Pyrimidine 5'-nucleotidase from Pseudomonadota offers a binder a chemically mixed site. Prolines, alanines and other nonpolar residues lie across short helices and loops, among aspartates, arginines and exposed backbone. A binder has to cover the nonpolar parts while finding partners for the polar groups it takes away from water.

The target sequence is: MQQQSEITCRAASPGPDLRHLDTWVFDLDHTLYTVDGDQHTAMEERICRFVQQHLGMARDPAWALQKRYLQDYGSTLAGLIRHHGIDPDHYHDEINDIAGLALKPAPQLRSGLARLPGRRLVFTNNCGRFARAVLDRLEIADLFCAIVDAKALDFRAKPDPAAYAALVALQGVHADRAVLFEDSARNLVPANALGMTTVWLNNGLGQSYWRIATPELHIDHETGNLTQFLHSIRV

The starting binder, an 82-residue minibinder with three helices, is: MSKIEKITKEDLERYEKVQEKLQEQLKKAAKSNFKSSASPLEQLFDFLTFDMSEEEKEEFLEEFEFLIKMNQLKKEQRRKKQ

Predicted complex (target, then binder):
Amino acid sequence: MQQQSEITCRAASPGPDLRHLDTWVFDLDHTLYTVDGDQHTAMEERICRFVQQHLGMARDPAWALQKRYLQDYGSTLAGLIRHHGIDPDHYHDEINDIAGLALKPAPQLRSGLARLPGRRLVFTNNCGRFARAVLDRLEIADLFCAIVDAKALDFRAKPDPAAYAALVALQGVHADRAVLFEDSARNLVPANALGMTTVWLNNGLGQSYWRIATPELHIDHETGNLTQFLHSIRV
Amino acid sequence: MSKIEKITKEDLERYEKVQEKLQEQLKKAAKSNFKSSASPLEQLFDFLTFDMSEEEKEEFLEEFEFLIKMNQLKKEQRRKKQ
Repeated sequence: MQQQSEITCRAASPGPDLRHLDTWVFDLDHTLYTVDGDQHTAMEERICRFVQQHLGMARDPAWALQKRYLQDYGSTLAGLIRHHGIDPDHYHDEINDIAGLALKPAPQLRSGLARLPGRRLVFTNNCGRFARAVLDRLEIADLFCAIVDAKALDFRAKPDPAAYAALVALQGVHADRAVLFEDSARNLVPANALGMTTVWLNNGLGQSYWRIATPELHIDHETGNLTQFLHSIRV
Repeated sequence: MSKIEKITKEDLERYEKVQEKLQEQLKKAAKSNFKSSASPLEQLFDFLTFDMSEEEKEEFLEEFEFLIKMNQLKKEQRRKKQ
């Protein structure tokens, strides 16, 4: 009797039942692809250098401003635009390094995504050109019907509720039939409050979980492996 | 610990009306330049209520909490069916 493999695979306990969903919304950075700690640090240093050069600041104050804008506006760029009128195209050209990511085709991710009925969307605080380049390198771009990017959000970054209002308005998202996949727990808070299913990609990059002073927030699902999760769910 | 409550027909009818009100406020607030520096949940509440008096905000807070509770109950009911 091959009960060991079935018991190990939990054949009598199927994966999460997500058959009520018709809209699958994915963050881009650290969700559809991941980086190691060195790559993450290099990106943060590029941002700091950008702030130093464009605002004429020493490193320590530039680093502090970078982190404060990330905290206060959801992205450093959103704060730079708001307070300093920074050209977002110039910022994205200096910060995003598609070649340095060394992305490769992701056939297991592709097959997981292909299981999903309805629409797949990207919802990113990053620029659409970079998002398209990432999806192309992963060979999954044809599976997505839209990219809602920083420009579409009028540079009001997640977790700003205006970002979610834009997502709903531009794409006709019905929250109780939609899921958001995100590596940043704070970006799941407005999605959960609006009634979306929430999946936290716990990828080890250390994003702080926001504690809400009102009734407890639930993350519906947590995974360290998006591809494995997509193959485990019932759709 | 587990507080499973039964969803009534009245709850479902109220849920639909509150959901419609929330969507209306989301659309109206999206056309504004309103911004709050509070936590993400507080930001959402402030965003949804940007054009409300304090009395209206108190009434909406109860509706907002009801919506959140209903979202959780509907998710729990779904899990119990399978």

Every structure and outcome here is a prediction, and none rests on a binding measurement. Each mutant is compared with the parent sequence, meaning the best design up to that point.

What does F47H do in the binder's second helix? The mutant ranks worse. Phe47 rests on the target's Pro161, Ala162 and Ala165, whereas the histidine version has no reliable predicted placement. A smaller, more polar ring probably covers this nonpolar patch less well.

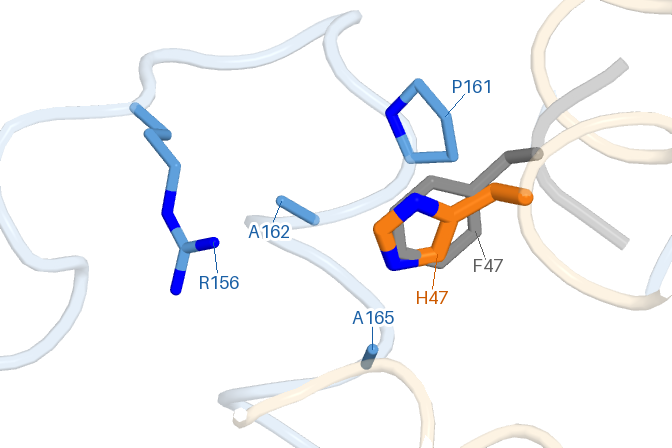
F47H beside the target's Pro161, Ala162 and Ala165, with the old side chain gray, the new one orange and target residues blue. These views use one predicted model apiece and draw its polar contacts as dashes; the text follows the consensus of the predictions, so the two can differ.

How does N71Y fare in the third helix? It ranks about the same, so the parent stays. Tyr71 keeps the asparagine's contact with the target's Gly195 and adds packing and a backbone hydrogen bond at Leu194. Other contacts appear, but the binder's Pro40 leaves the target's Pro159, Val189 and Pro190, which may cancel the gains.

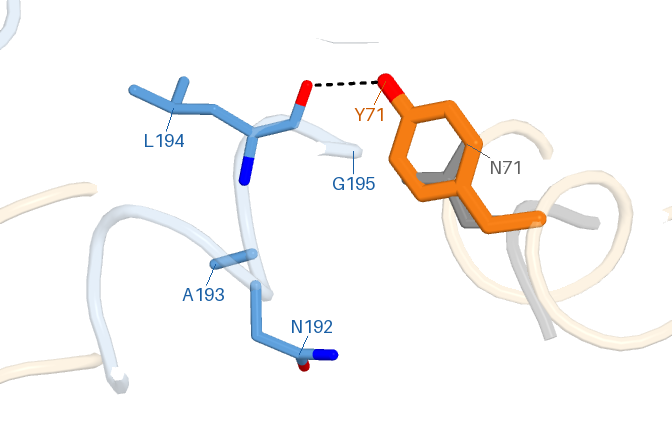
N71Y near the target's Leu194 and Gly195.

What happens with L26R, in the first helix? It comes out behind in the prediction. Leu26 lies against the target's Ala165 and Val168, and with arginine the binder's position becomes uncertain. These side chains offer nothing to balance a charge, a likely reason for the loss.

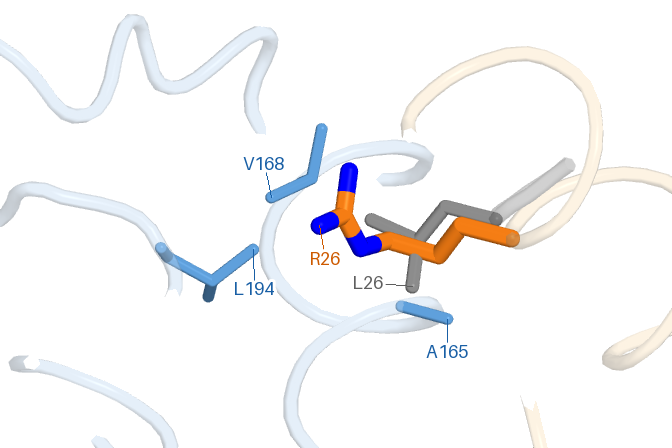
L26R with the target's Ala165, Val168 and Leu194.

And N33D, N71A and Q72R together? This mutant ranks worse, with no dependable model of the complex. In the parent, loop residue Asn33 grazes the target's Arg156, while Asn71 and Gln72 meet its Gly195 and His218. The blame cannot be assigned to any one change.

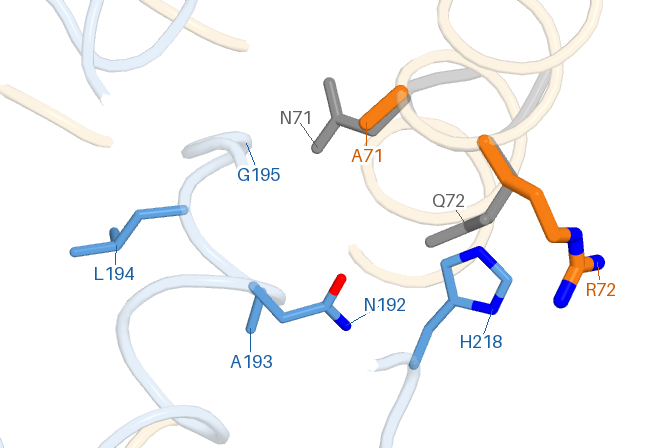
N71A and Q72R near the target's Gly195 and His218.

What comes of pairing L44V with R79I? The ranking is essentially unchanged, and neither is kept. Shortening Leu44 shifts its contacts from the target's Pro161 and Leu194 to Pro190 and Ala193, and position 79 makes no lasting contact either way. The binder's Pro40 and Lys75 lose some contacts, at no evident net cost.

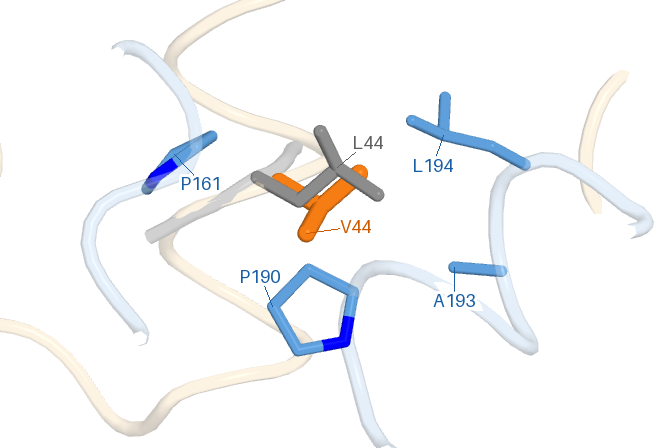
L44V among the target's Pro161, Pro190, Ala193 and Leu194.

How do P40Y and K75L perform? They come out behind, and the complex is no longer predicted with confidence. Pro40 had covered the target's Pro159, Val189 and Pro190. Lys75 had hydrogen-bonded to the target's Asn192 and Met196 backbone and formed a salt bridge with Asp220, none of which a leucine side chain can do. Either change could be responsible.

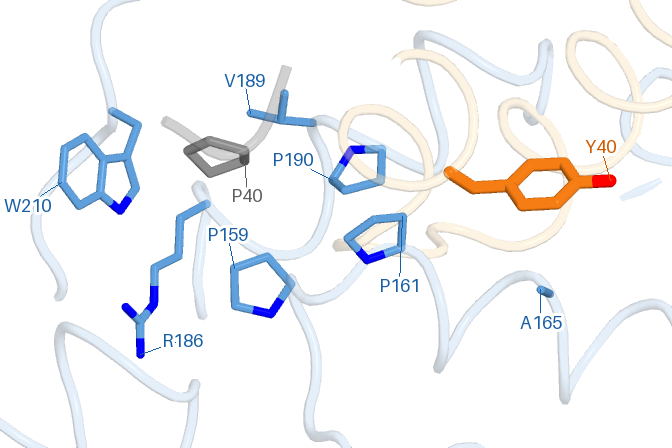
P40Y, overlaid on the parent's pose, near the target's Pro159, Val189 and Pro190.

What about F47W? It ranks worse. The phenylalanine's fit on the target's Pro161, Ala162 and Ala165 gives way to an uncertain placement. Since histidine also falls behind, ring size and shape appear to matter, and aromatic character alone is insufficient.

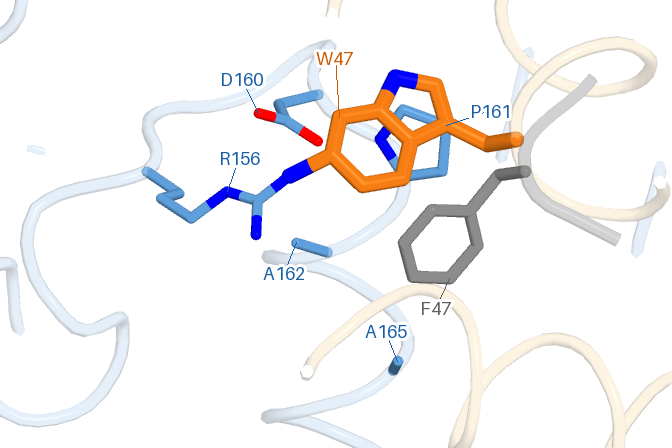
F47W beside the target's Pro161, Ala162 and Ala165.

Does Q82M, at the binder's C-terminus, matter? It ranks level with the parent and is set aside. Gln82 only brushes the target's Asp17 and Arg234, while methionine settles against Asp17. A contact on a probably mobile chain end may be worth little.

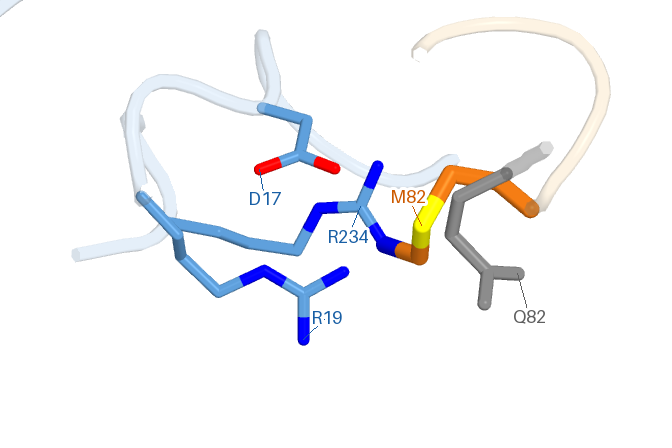
Q82M near the target's Asp17 and Arg234.

What is the effect of K35Y, in the loop after the first helix? The mutant ranks better and becomes the parent sequence. Lys35 touched the target's Tyr73 and formed a salt bridge with Asp160; Tyr35 instead lies against its Arg82 and Arg156. An aromatic ring suits arginine's flat, charged end, and removing a positive charge near these residues may also help.

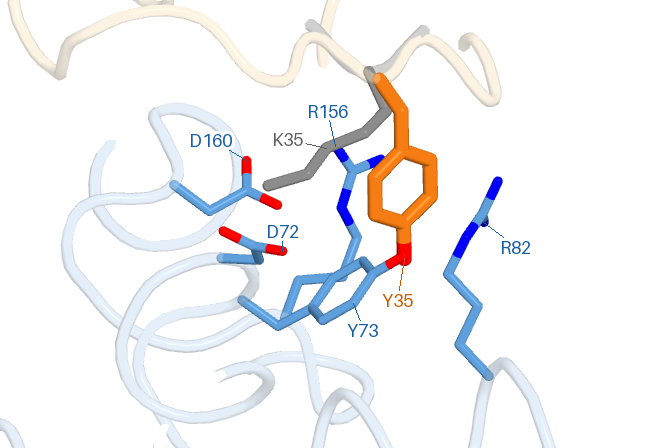
K35Y with the target's Tyr73, Arg82, Arg156 and Asp160.

How does P40L do by itself? It comes out behind. Pro40, early in the second helix, sits on the target's Pro159, Val189 and Pro190, but the leucine mutant cannot be placed reliably. Losing proline's backbone constraint might matter in this setting, though the contacts do not establish a cause.

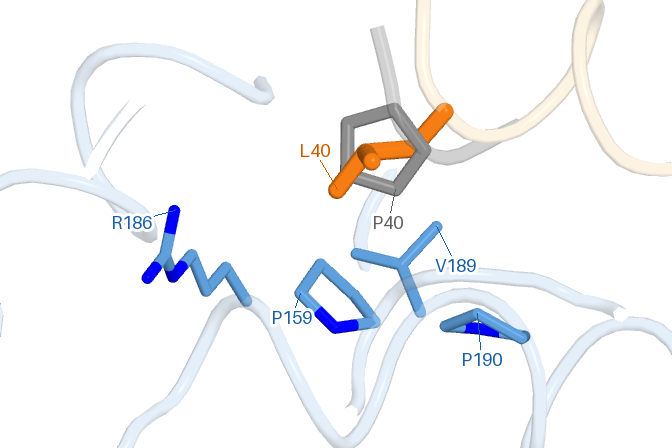
P40L near the target's Pro159, Val189 and Pro190.

What if Q23Y and A38G accompany P40L? The mutant comes out far ahead in the prediction, and all three changes enter the parent sequence. Where Gln23 skimmed the target's Val168, Tyr23 hydrogen-bonds to the backbone of its Ala175. Leu40 covers the target's Pro159, Arg186 and Val189, although the binder's Leu44 loses Pro161.

Gly38, like the alanine before it, makes no stable contact, but its flexibility may help the loop accommodate Leu40. Because P40L alone ranks worse, its value evidently depends on one or both companions, whose shares cannot be separated.

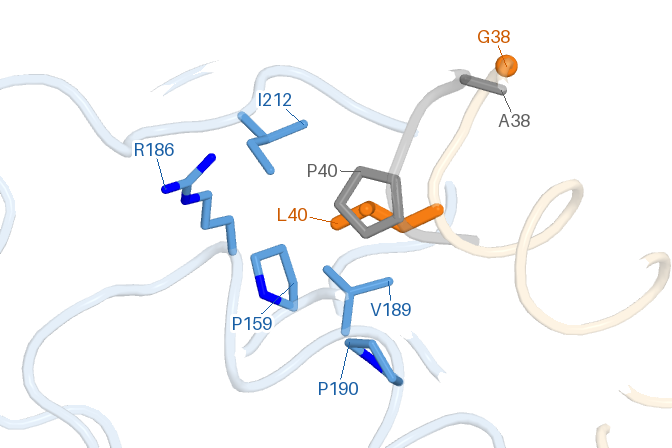
P40L and A38G near the target's Pro159, Arg186 and Val189.

Where do Y23V, L41N and Q43F leave the design? It ranks far worse. Val23 touches the target's Val168 but gives up the hydrogen bond to Ala175. In the second helix, Asn41 hardly reaches the target's Glu216, which leucine lay against, and Phe43 adds the target's Asp160 to glutamine's contact with Pro161. Both the lost bond and a nonpolar ring beside a carboxylate are plausible costs.

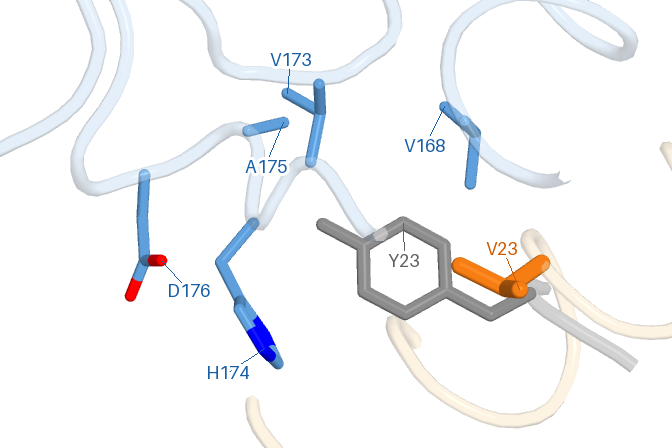
Y23V near the target's Val168 and Ala175.

How about Y23N, A30K and F47I? This combination ranks worse. Asn23 meets the target's Val168 without bonding to Ala175, and Ile47 keeps its Pro161 and Ala162 but misses Ala165. Lys30, replacing an alanine that scarcely touched the target, gains a salt bridge to Asp154, a hydrogen bond to the Ala152 backbone and further packing. Those additions apparently fail to cover the losses.

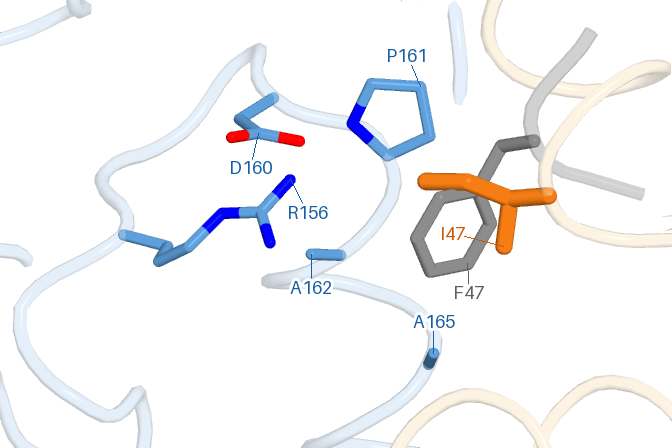
F47I beside the target's Pro161, Ala162 and Ala165.

What do N71Q and R78E do in the third helix? The mutant comes out behind. Gln71 moves the asparagine's backbone hydrogen bond from the target's Ala193 to Leu194. Glu78 loses arginine's hydrogen bond and packing with the target's His20 and brings a negative charge near its Asp17. Repulsion is a reasonable suspect, though R78E is not tested alone.

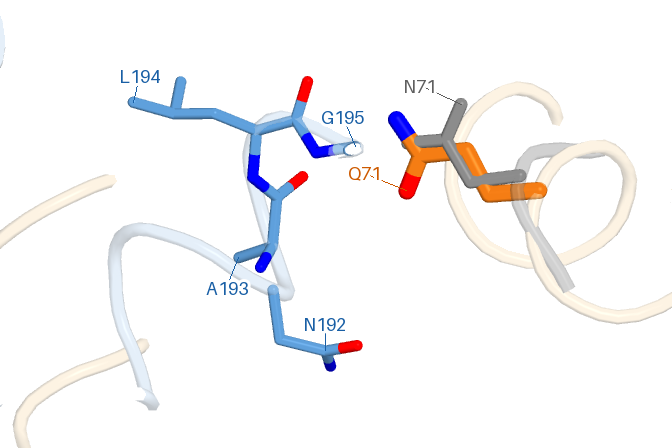
N71Q near the target's Ala193, Leu194 and Gly195.

Does Q19K, in the first helix, make a difference? The ranking barely moves, and the parent stands. Lysine turns a glancing contact with the target's Asp176 into a salt bridge. Pairing these charges may only repay the cost of drawing them out of water.

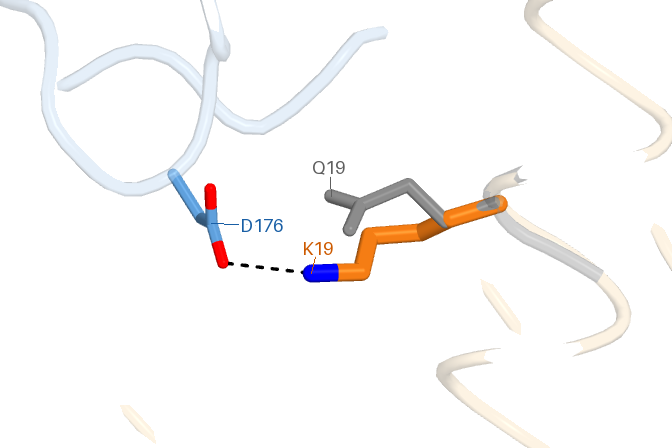
Q19K with the target's Asp176.

What results from L41K with Q43F? The mutant ranks far worse. Lys41 keeps leucine's contact with the target's Glu216 and adds a salt bridge, while Phe43 meets its Pro161 as glutamine did. These contacts do not explain the drop. Both mutants carrying Q43F fall far behind, but both also replace Leu41, so either position could be the sensitive one.

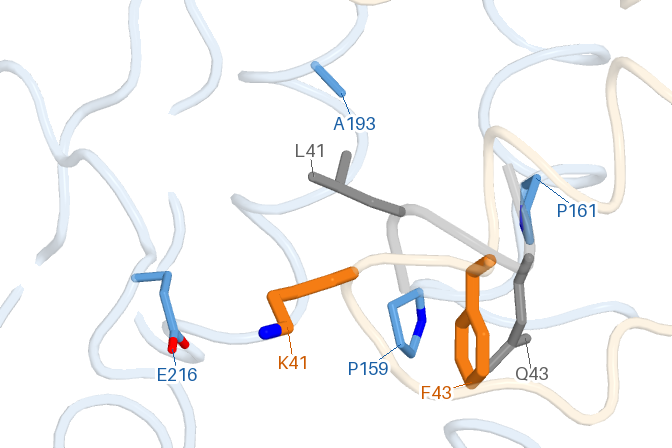
L41K and Q43F near the target's Pro161 and Glu216.

How do F47Y and I68R fare together? They come out ahead, and both are kept. Tyr47 covers the target's Pro161, Ala162 and Ala165 just as phenylalanine did, presumably because it has the same six-membered ring. In the third helix, Arg68 only skims the target's Asn192 and Ala193, much as isoleucine skimmed Ala193. The binder's Gln19 gains a hydrogen bond to the target's Asp176, and Leu26 gains contact with its Val168. Neither change can be credited alone.

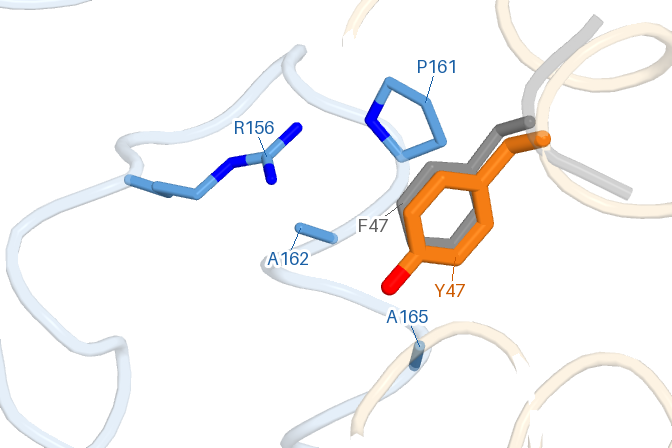
F47Y beside the target's Pro161, Ala162 and Ala165.

This mutant is the best design overall. It carries Q23Y, K35Y, A38G, P40L, F47Y and I68R, ranks far better than the start and has a confidently predicted interface.

Its sequence is: MSKIEKITKEDLERYEKVQEKLYEQLKKAAKSNFYSSGSLLEQLFDYLTFDMSEEEKEEFLEEFEFLRKMNQLKKEQRRKKQ

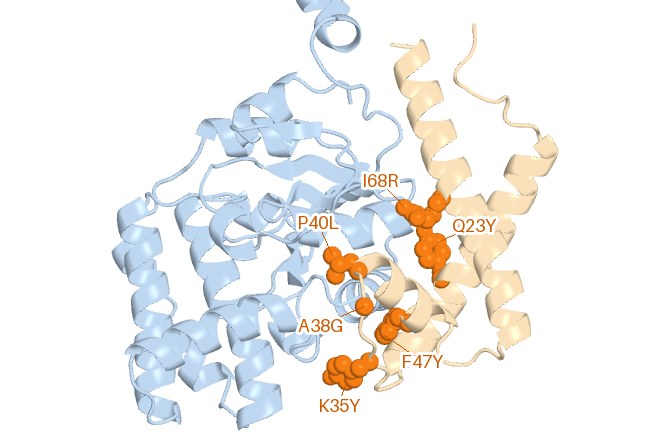
The final complex, with the target pale blue, the binder pale orange and side chains that differ from the start shown as orange spheres.

What does this target want from a binder? The predictions favor a nonpolar center, with binder leucines at 22, 26 and 44 covering the target's Ala165, Val168 and Leu194, and phenylalanine or tyrosine at 47 over its Pro161, Ala162 and Ala165. They favor Tyr35 against the target's Arg82 and Arg156, and Leu40 on its Pro159 and Val189 when Tyr23 and Gly38 are also present. Around this center, the best design has Tyr23 bonding to the target's Ala175 backbone, Lys75 pairing with its Asp220 and Arg78 meeting its His20.

The predictions disfavor arginine at binder position 26, histidine or tryptophan at 47, and replacing Leu41 together with Q43F. Mutants that remove Tyr23, Lys75 or Arg78 also fall behind, though always alongside other changes. An extra salt bridge is not enough by itself to expect stronger binding.